Interviewer: The starting design is a nanobody against the energy transducer TonB from Desulfuromonadales.

The target sequence: MGEELLQASFGTREGPKVVGLKPEYPLRARRLNKEGLVLVQLHLDRKGKLNQARVVEKAGYGFDEAALTAVKEAKFLPASRNGQSVACLALLPIRFRLRAGL

The starting nanobody: QVQLQESGGGLVQPGGSLRLSCAASGSISSSNIMGWYRQVPGKERELVATILRSDRTLFADSARGRFTISRGNAKNTVYLQMNNLKPEDTAVYYCWSAVGRIDFGGTWGQGTQVTVSS

A model of the two together, with the target as the first chain:
């Protein structure tokens, strides 16, 4: 039997939710005025526990490590299907900006 | 701010093909990560395909082998080529871009309806 994890998305009503995601800006990146976008794939169980996190798109300059650390320290609410909590794989973009996005 | 405009949806017979397009505008870089999700009424929105900055692709199992995702020209445009469509593919298809606030998982388009009906 193959794996049948739901591919879900943050930012939708039925998708998982993240709480307390606070990535620290890497010192080297800040000194060099670098910004970045890291895409992390998360495996969340039906209770929202993070089973695995994997960077699928790197940004370098320490951003990748900062994103993984933040994800491991954050809390998640599980995705739902037909009103029931379910395990999922989900993509989480984490954007590092030196200023408010305009 | 990123704005996404989908097009190409419609009614098609089983076994047919459709090509969806999504044009991104606003504060956009050519290295943007973009993709497609779909939602059947009453169900959760699910990933269909994502194209990464390196042009590597991620596909849901339901799309693998039948759908392809590609970038257009220098404008930030992505296409979803859907072949051998089945009634189960009927859904609203949403363009998605990874550009956005951390807590919300990027930016969404308004969606385009795909209906596969015999």
């Amino acid at each position: 039997m193959g794996e049948e994890l739901l591919q879900a998305s943050f930012g939708t009503r039925e998708g998982p939710k993240v709480v307390g995601l606070k990535p620290e800006y890497p010192l080297r990146a800040r000194r060099l005025n670098k910004e970045g976008l890291v895409l992390v794939q998360l495996h969340l169980d039906r209770k929202g526990k993070l089973n695995q996190a994997r960077v699928v798109e790197k940004a370098g300059y320490g951003f990748d490590e900062a994103a993984l650390t933040a994800v491991k320290e954050a809390k998640f609410l599980p995705a739902s299907r037909n009103g029931q909590s379910v395990a999922c794989l989900a993509l989480l973009p984490i954007r590092f900006r030196l200023r408010a996005g305009l | 701010q990123v704005q996404l405009q989908e097009s190409g949806g419609g009614l098609v017979q089983p076994g047919g093909s459709l090509r969806l397009s999504c044009a991104a505008s606003g504060s956009i870089s050519s290295s943007n990560i973009m993709g497609w999700y779909r939602q059947v009424p009453g169900k959760e929105r699910e990933l269909v395909a994502t194209i990464l900055r390196s042009d590597r692709t991620l596909f849901a199992d339901s799309a693998r082998g039948r759908f392809t995702i590609s970038r257009g020209n220098a404008k930030n445009t992505v296409y979803l080529q859907m072949n051998n469509l089945k009634p189960e593919d009927t859904a609203v298809y949403y363009c998605w871009s990874a550009v956005g606030r951390i807590d919300f998982g990027g930016t969404w388009g308004q969606g385009t309806q795909v209906t596969v009906s015999s």

How does it sit on the target?

Designer: It has no reliable placement. All structures and changes in binding here are computed, not measured. Numbering runs sequentially along each chain, not by an antibody scheme. Each step alters the working design, meaning the best one so far.

Interviewer: Were the binder to carry L58Y, in CDR2, how would it fare?

Designer: Likely worse than the start. Neither version settles into a dependable pose, so contacts can't say why.

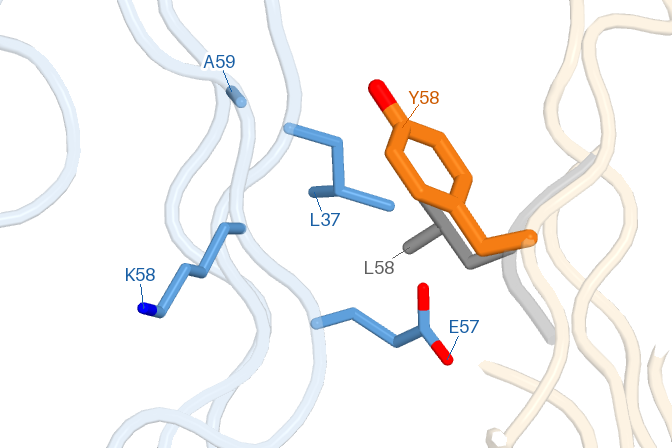
L58Y near target L37, E57, K58 and A59, with the old side chain gray, the new one orange and target residues blue. In every panel, a dashed line is a polar contact in that particular model; the text goes by what most predictions agree on, which may be fewer bonds.

Interviewer: Could D103S+G105N, in CDR3, cost it some grip?

Designer: Yes, the predicted grip loosens. The pair removes a charge and a flexible glycine, but the pose stays uncertain and neither substitution can be singled out.

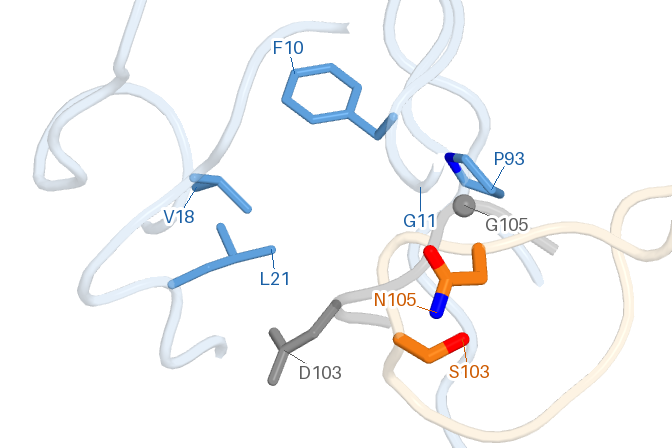
D103S+G105N with target F10, G11, V18, L21 and P93.

Interviewer: Is G100Y, also in CDR3, a help, a hindrance or neither?

Designer: A predicted hindrance. It adds a large ring where there is no side chain, though no trustworthy contacts explain the result.

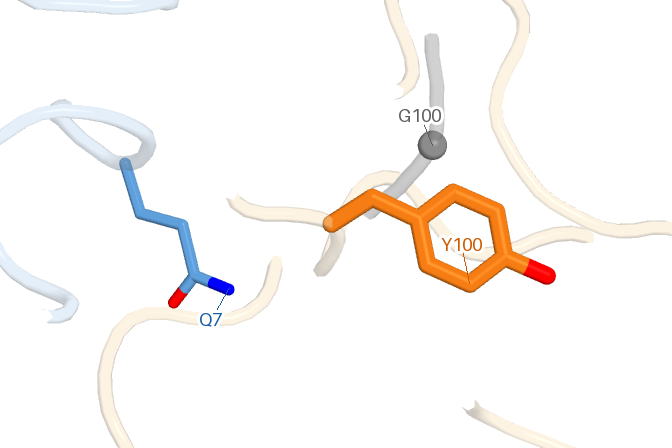
G100Y with target Q7.

Interviewer: Would switching to R53W, in CDR2, improve the binder?

Designer: No, it's a computed setback. A positive charge gives way to an aromatic ring, again without a clear pose to interpret.

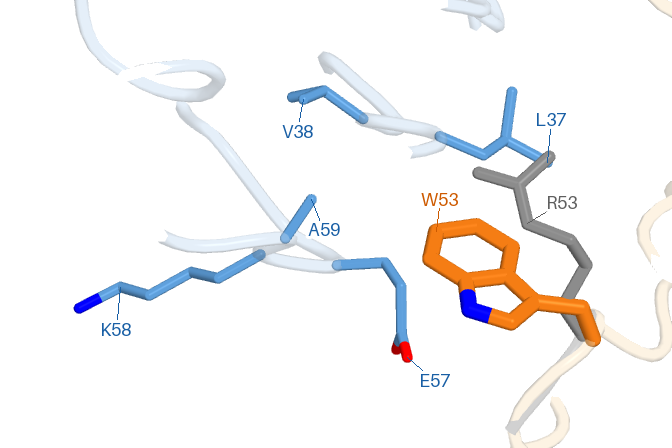
R53W with target L37, V38, E57, K58 and A59.

Interviewer: Is I33Q, in CDR1, a favourable change?

Designer: No, unfavourable as modelled. A hydrophobic side chain turns polar, but its partners are unresolved. The start remains the working design.

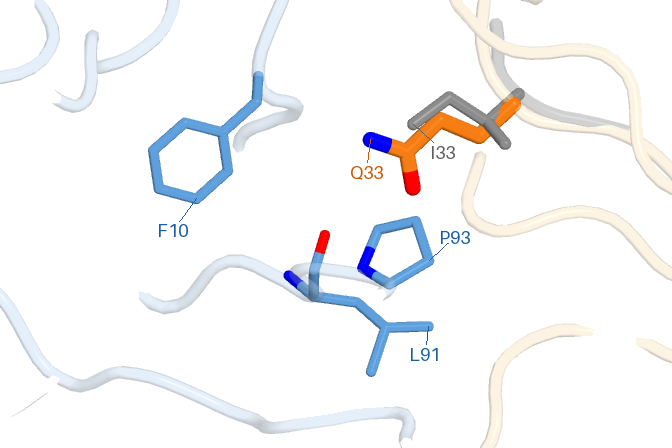
I33Q with target F10, L91 and P93.

Interviewer: Does I102G, in CDR3, improve recognition of the target?

Designer: Yes, predicted recognition improves greatly, and the binder gains a well-defined pose. G102 itself only grazes target R97, so the benefit may come from removing an obstructing side chain or letting the loop bend more freely. I102G enters the working design.

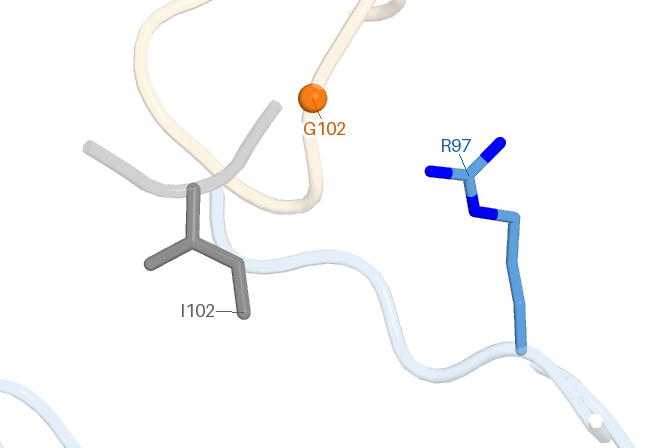
I102G with target R97.

Interviewer: How would that design fare with N32P+D103V?

Designer: Likely better, and both are carried forward. In CDR1, neither N32 nor P32 makes a lasting target contact. In CDR3, replacing D103 gives up a salt bridge to target R97, but the valine rests against target P23 and keeps the backbone-to-backbone hydrogen bond with target R95. That nonpolar contact may help, or proline may stiffen CDR1; the two can't be separated.

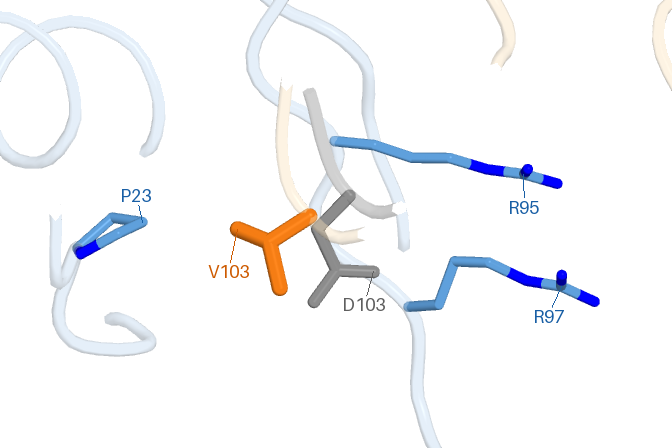
D103V with target P23, R95 and R97.

Interviewer: Could I33F weaken the binder's hold?

Designer: Yes, the modelled hold loosens sharply. In the working design, I33 nestles against L39 and E57 on the target's strands. With phenylalanine the pose becomes uncertain, which suggests the ring doesn't fit that space.

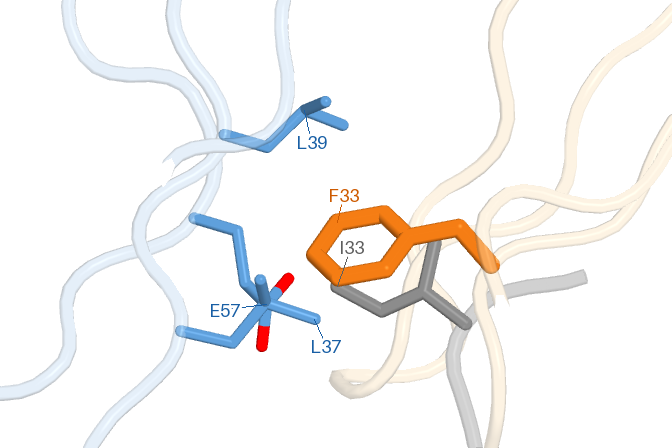
I33F with target L37, L39 and E57.

Interviewer: What's your verdict on F104I, in CDR3?

Designer: A major hindrance to predicted binding. F104 lies on a hydrophobic patch of target V18, L21, L92 and I94, while isoleucine reaches only L21 and L92. Elsewhere, binder E46 loses target L6 and its salt bridge to target R81, and binder A98 loses target L37. The ring may help seat the whole nanobody.

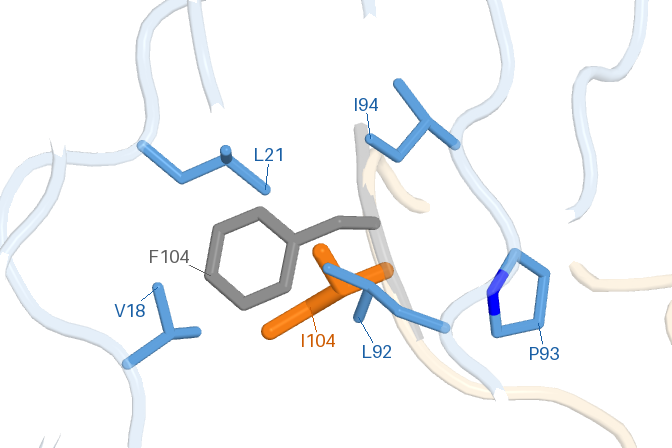
F104I with target V18, L21, L92, P93 and I94.

Interviewer: Would the R53Y variant improve on the working design?

Designer: No, a large setback is expected. R53 hydrogen-bonds to the backbone of target L37 and K58. It also lies against target E57, forming a salt bridge and a hydrogen bond from its own backbone. Tyrosine yields no reliable pose, plausibly because it lacks arginine's charge and multiple hydrogen-bond donors.

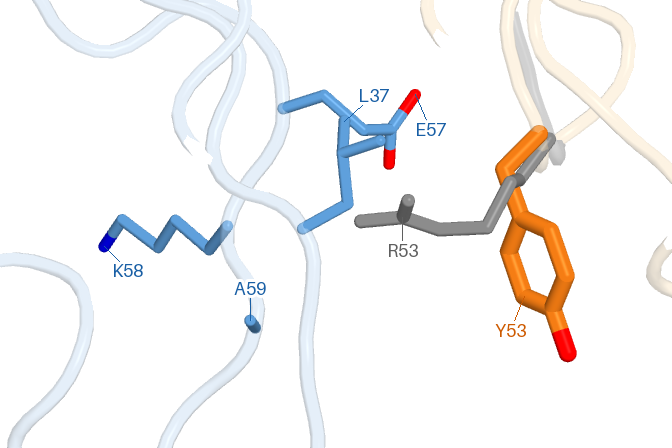
R53Y with target L37, E57, K58 and A59.

Interviewer: Would you call G100W favourable?

Designer: No, strongly unfavourable in the prediction. The backbone of G100 hydrogen-bonds to target R95. Tryptophan touches target L37, P93, I94 and R95, but that bond is gone. The added packing apparently doesn't repay disturbing the loop.

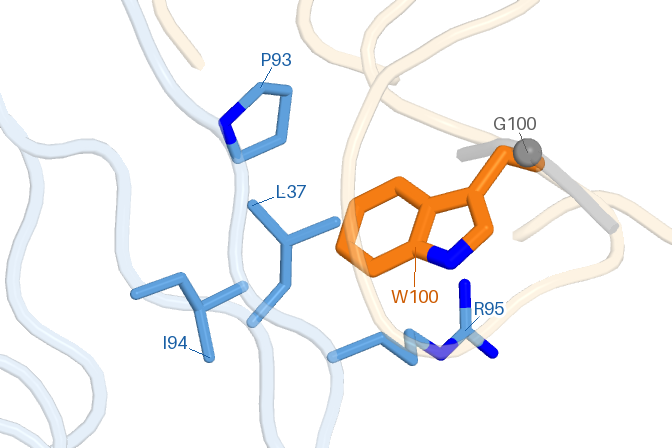
G100W with target L37, P93, I94 and R95.

Interviewer: Does R53D confer better recognition?

Designer: No, computed recognition worsens greatly. Arginine's network with target L37, E57 and K58 gives way to an unresolved pose. Aspartate is much shorter and would probably be repelled by E57, though the aromatic replacements suggest that losing arginine is costly in itself.

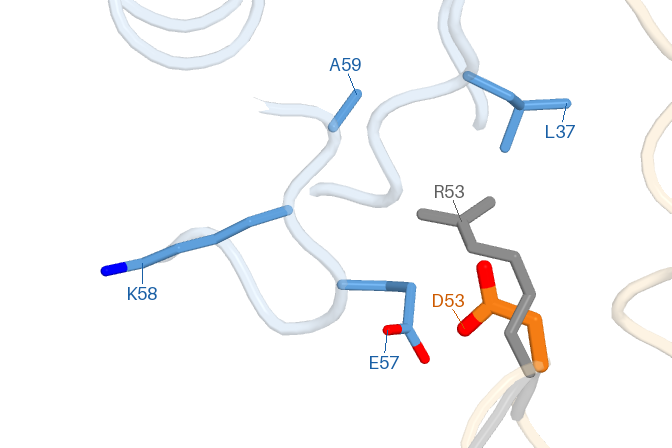
R53D with target L37, E57, K58 and A59.

Interviewer: With S31D, in CDR1, how would the binder compare?

Designer: Likely better than the working design, so it is kept. S31 has no consistent partner, whereas D31 leans on target L37. That extra contact may contribute, but a leucine neighbour doesn't explain why a negative charge would suit.

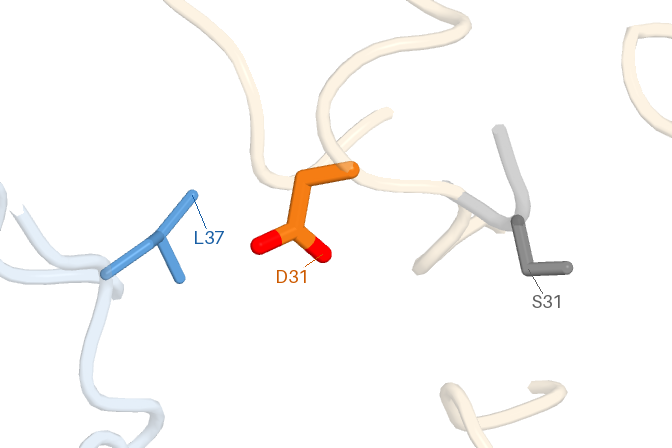
S31D with target L37.

Interviewer: Might G100M cost some grip?

Designer: Yes, a great deal of predicted grip. The backbone of G100 now hydrogen-bonds to target R95 and R97. Methionine presses against target P93 and R95 but keeps only the bond to R97. Binder D31 also loses target L37, binder L52 loses target E57, and binder G102 loses its bond to R95. As with the other bulky replacements here, the side chain may distort the loop.

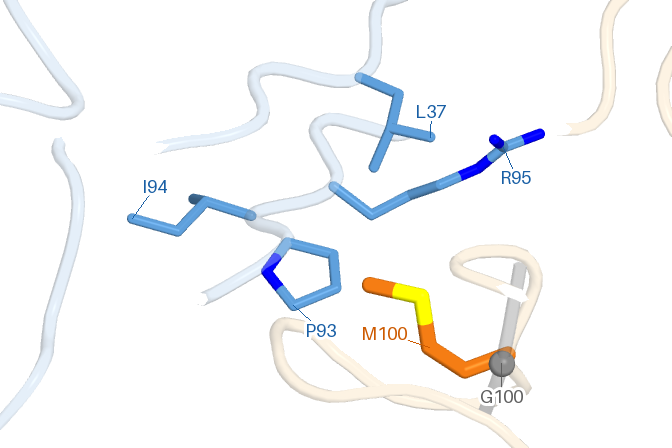
G100M with target L37, P93, I94 and R95.

Interviewer: Does L58I+V103I help, hinder or do neither?

Designer: Neither, really, as modelled. I58 meets target L91 just as leucine does, and I103 retains valine's contact with target P23 and backbone pairing with target R95. Some backbone hydrogen bonds from binder A98, G100 and G102 to target R95 or R97 disappear without an evident net cost. The working design stays unchanged.

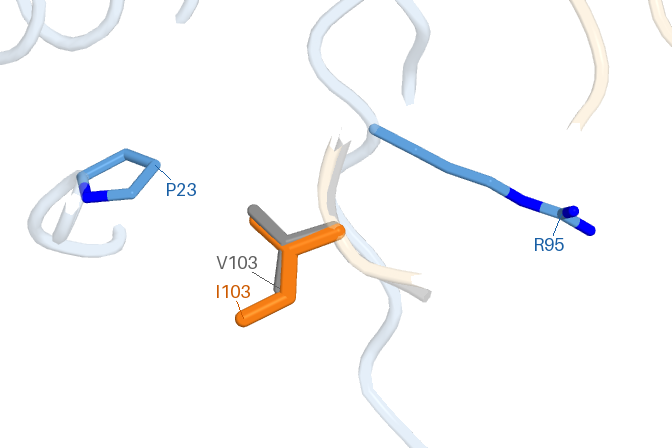
V103I with target P23 and R95.

Interviewer: Would swapping in G102Y be an improvement?

Designer: No, it's a severe predicted setback. In the working design, G102 hydrogen-bonds through its backbone to target R95 and R97; with tyrosine, no clear placement remains. The original isoleucine also leaves the pose uncertain, so this position seems intolerant of bulk.

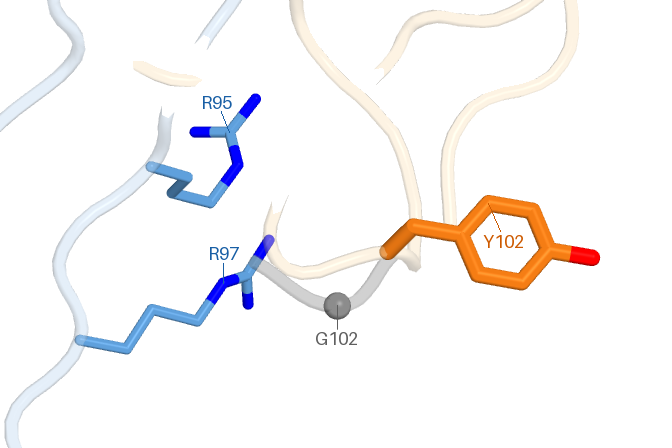
G102Y with target R95 and R97.

Interviewer: Is F104L favourable for binding?

Designer: No, it is computed to be highly unfavourable. F104 now covers target V18, L21 and L92, with a backbone hydrogen bond to target R95. Leucine retains only V18. Binder T50 also loses target L91, and binder A98 and G100 lose bonds to target R95 and R97, respectively. Neither leucine nor isoleucine stands in for phenylalanine, so its size and flat shape probably matter.

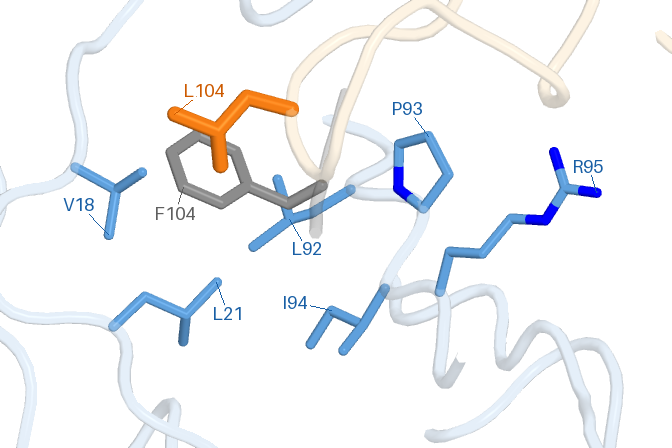
F104L with target V18, L21, L92, P93, I94 and R95.

Interviewer: Does G105A, in CDR3, sharpen recognition?

Designer: No, predicted recognition is far worse. G105 pairs backbone to backbone with target P93 and also hydrogen-bonds to target R95. Alanine leaves the pose in doubt. Perhaps even a methyl group blocks that close approach, or the loop needs angles that favour glycine.

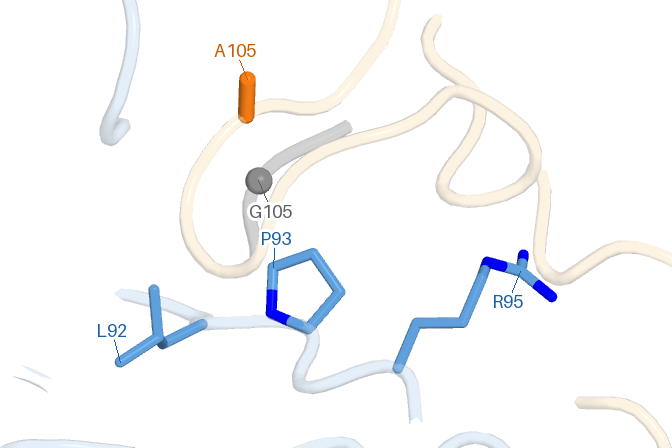
G105A with target L92, P93 and R95.

Interviewer: Were the binder to carry L52P+G106K, how would it do?

Designer: Likely far worse. L52, in CDR2, rests on target E57, and G106, in CDR3, just brushes target P93; the variant has no dependable pose. Proline could distort the backbone, or lysine could crowd the interface, but neither is tested alone.

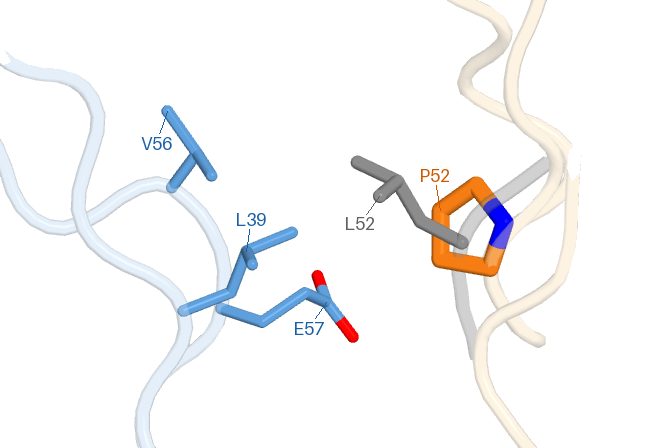
L52P with target L39, V56 and E57.

Interviewer: Which design is best overall?

Designer: The one carrying S31D+N32P+I102G+D103V. It is predicted to bind far better than the start, with a confidently modelled interface.

Its sequence: QVQLQESGGGLVQPGGSLRLSCAASGSISSDPIMGWYRQVPGKERELVATILRSDRTLFADSARGRFTISRGNAKNTVYLQMNNLKPEDTAVYYCWSAVGRGVFGGTWGQGTQVTVSS

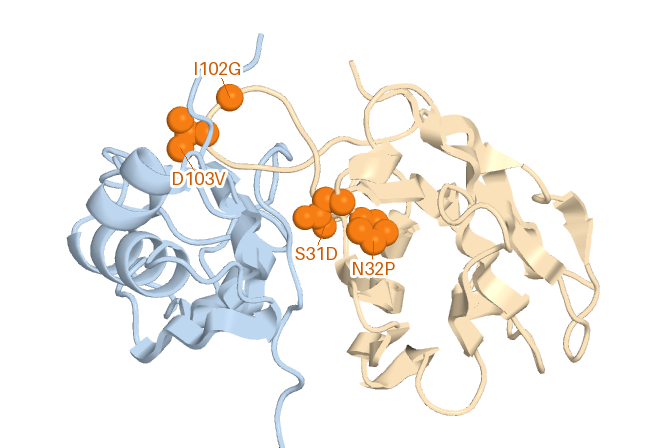
The whole final complex, with the target pale blue, the binder pale orange and side chains that differ from the start as orange spheres.

Interviewer: What does this target want from a binder?

Designer: The predictions favour a CDR3 whose backbone runs close along target P93, R95 and R97, with glycine at binder positions 100, 102 and 105. Beside those, they favour the ring of F104 on the hydrophobic patch around target V18, L21 and L92. Valine or isoleucine at binder 103 suits target P23, although each is tried only in a pair.

Around target L37, L39 and E57, they favour binder R53 for its charge and hydrogen bonds, a compact hydrophobic residue such as I33, and aspartate over serine at 31. The framework also takes part in the model: binder E44 and E46 form salt bridges with target R81, and binder L47 pairs with the backbone of target Q7, though no substitution tests these.

What they disfavour is adding side chains at the three glycines, shrinking F104, making I33 polar or aromatic, and replacing R53 with an aromatic or acidic residue. Along this target strand, room for the binder's backbone appears to be worth more than extra side-chain contact.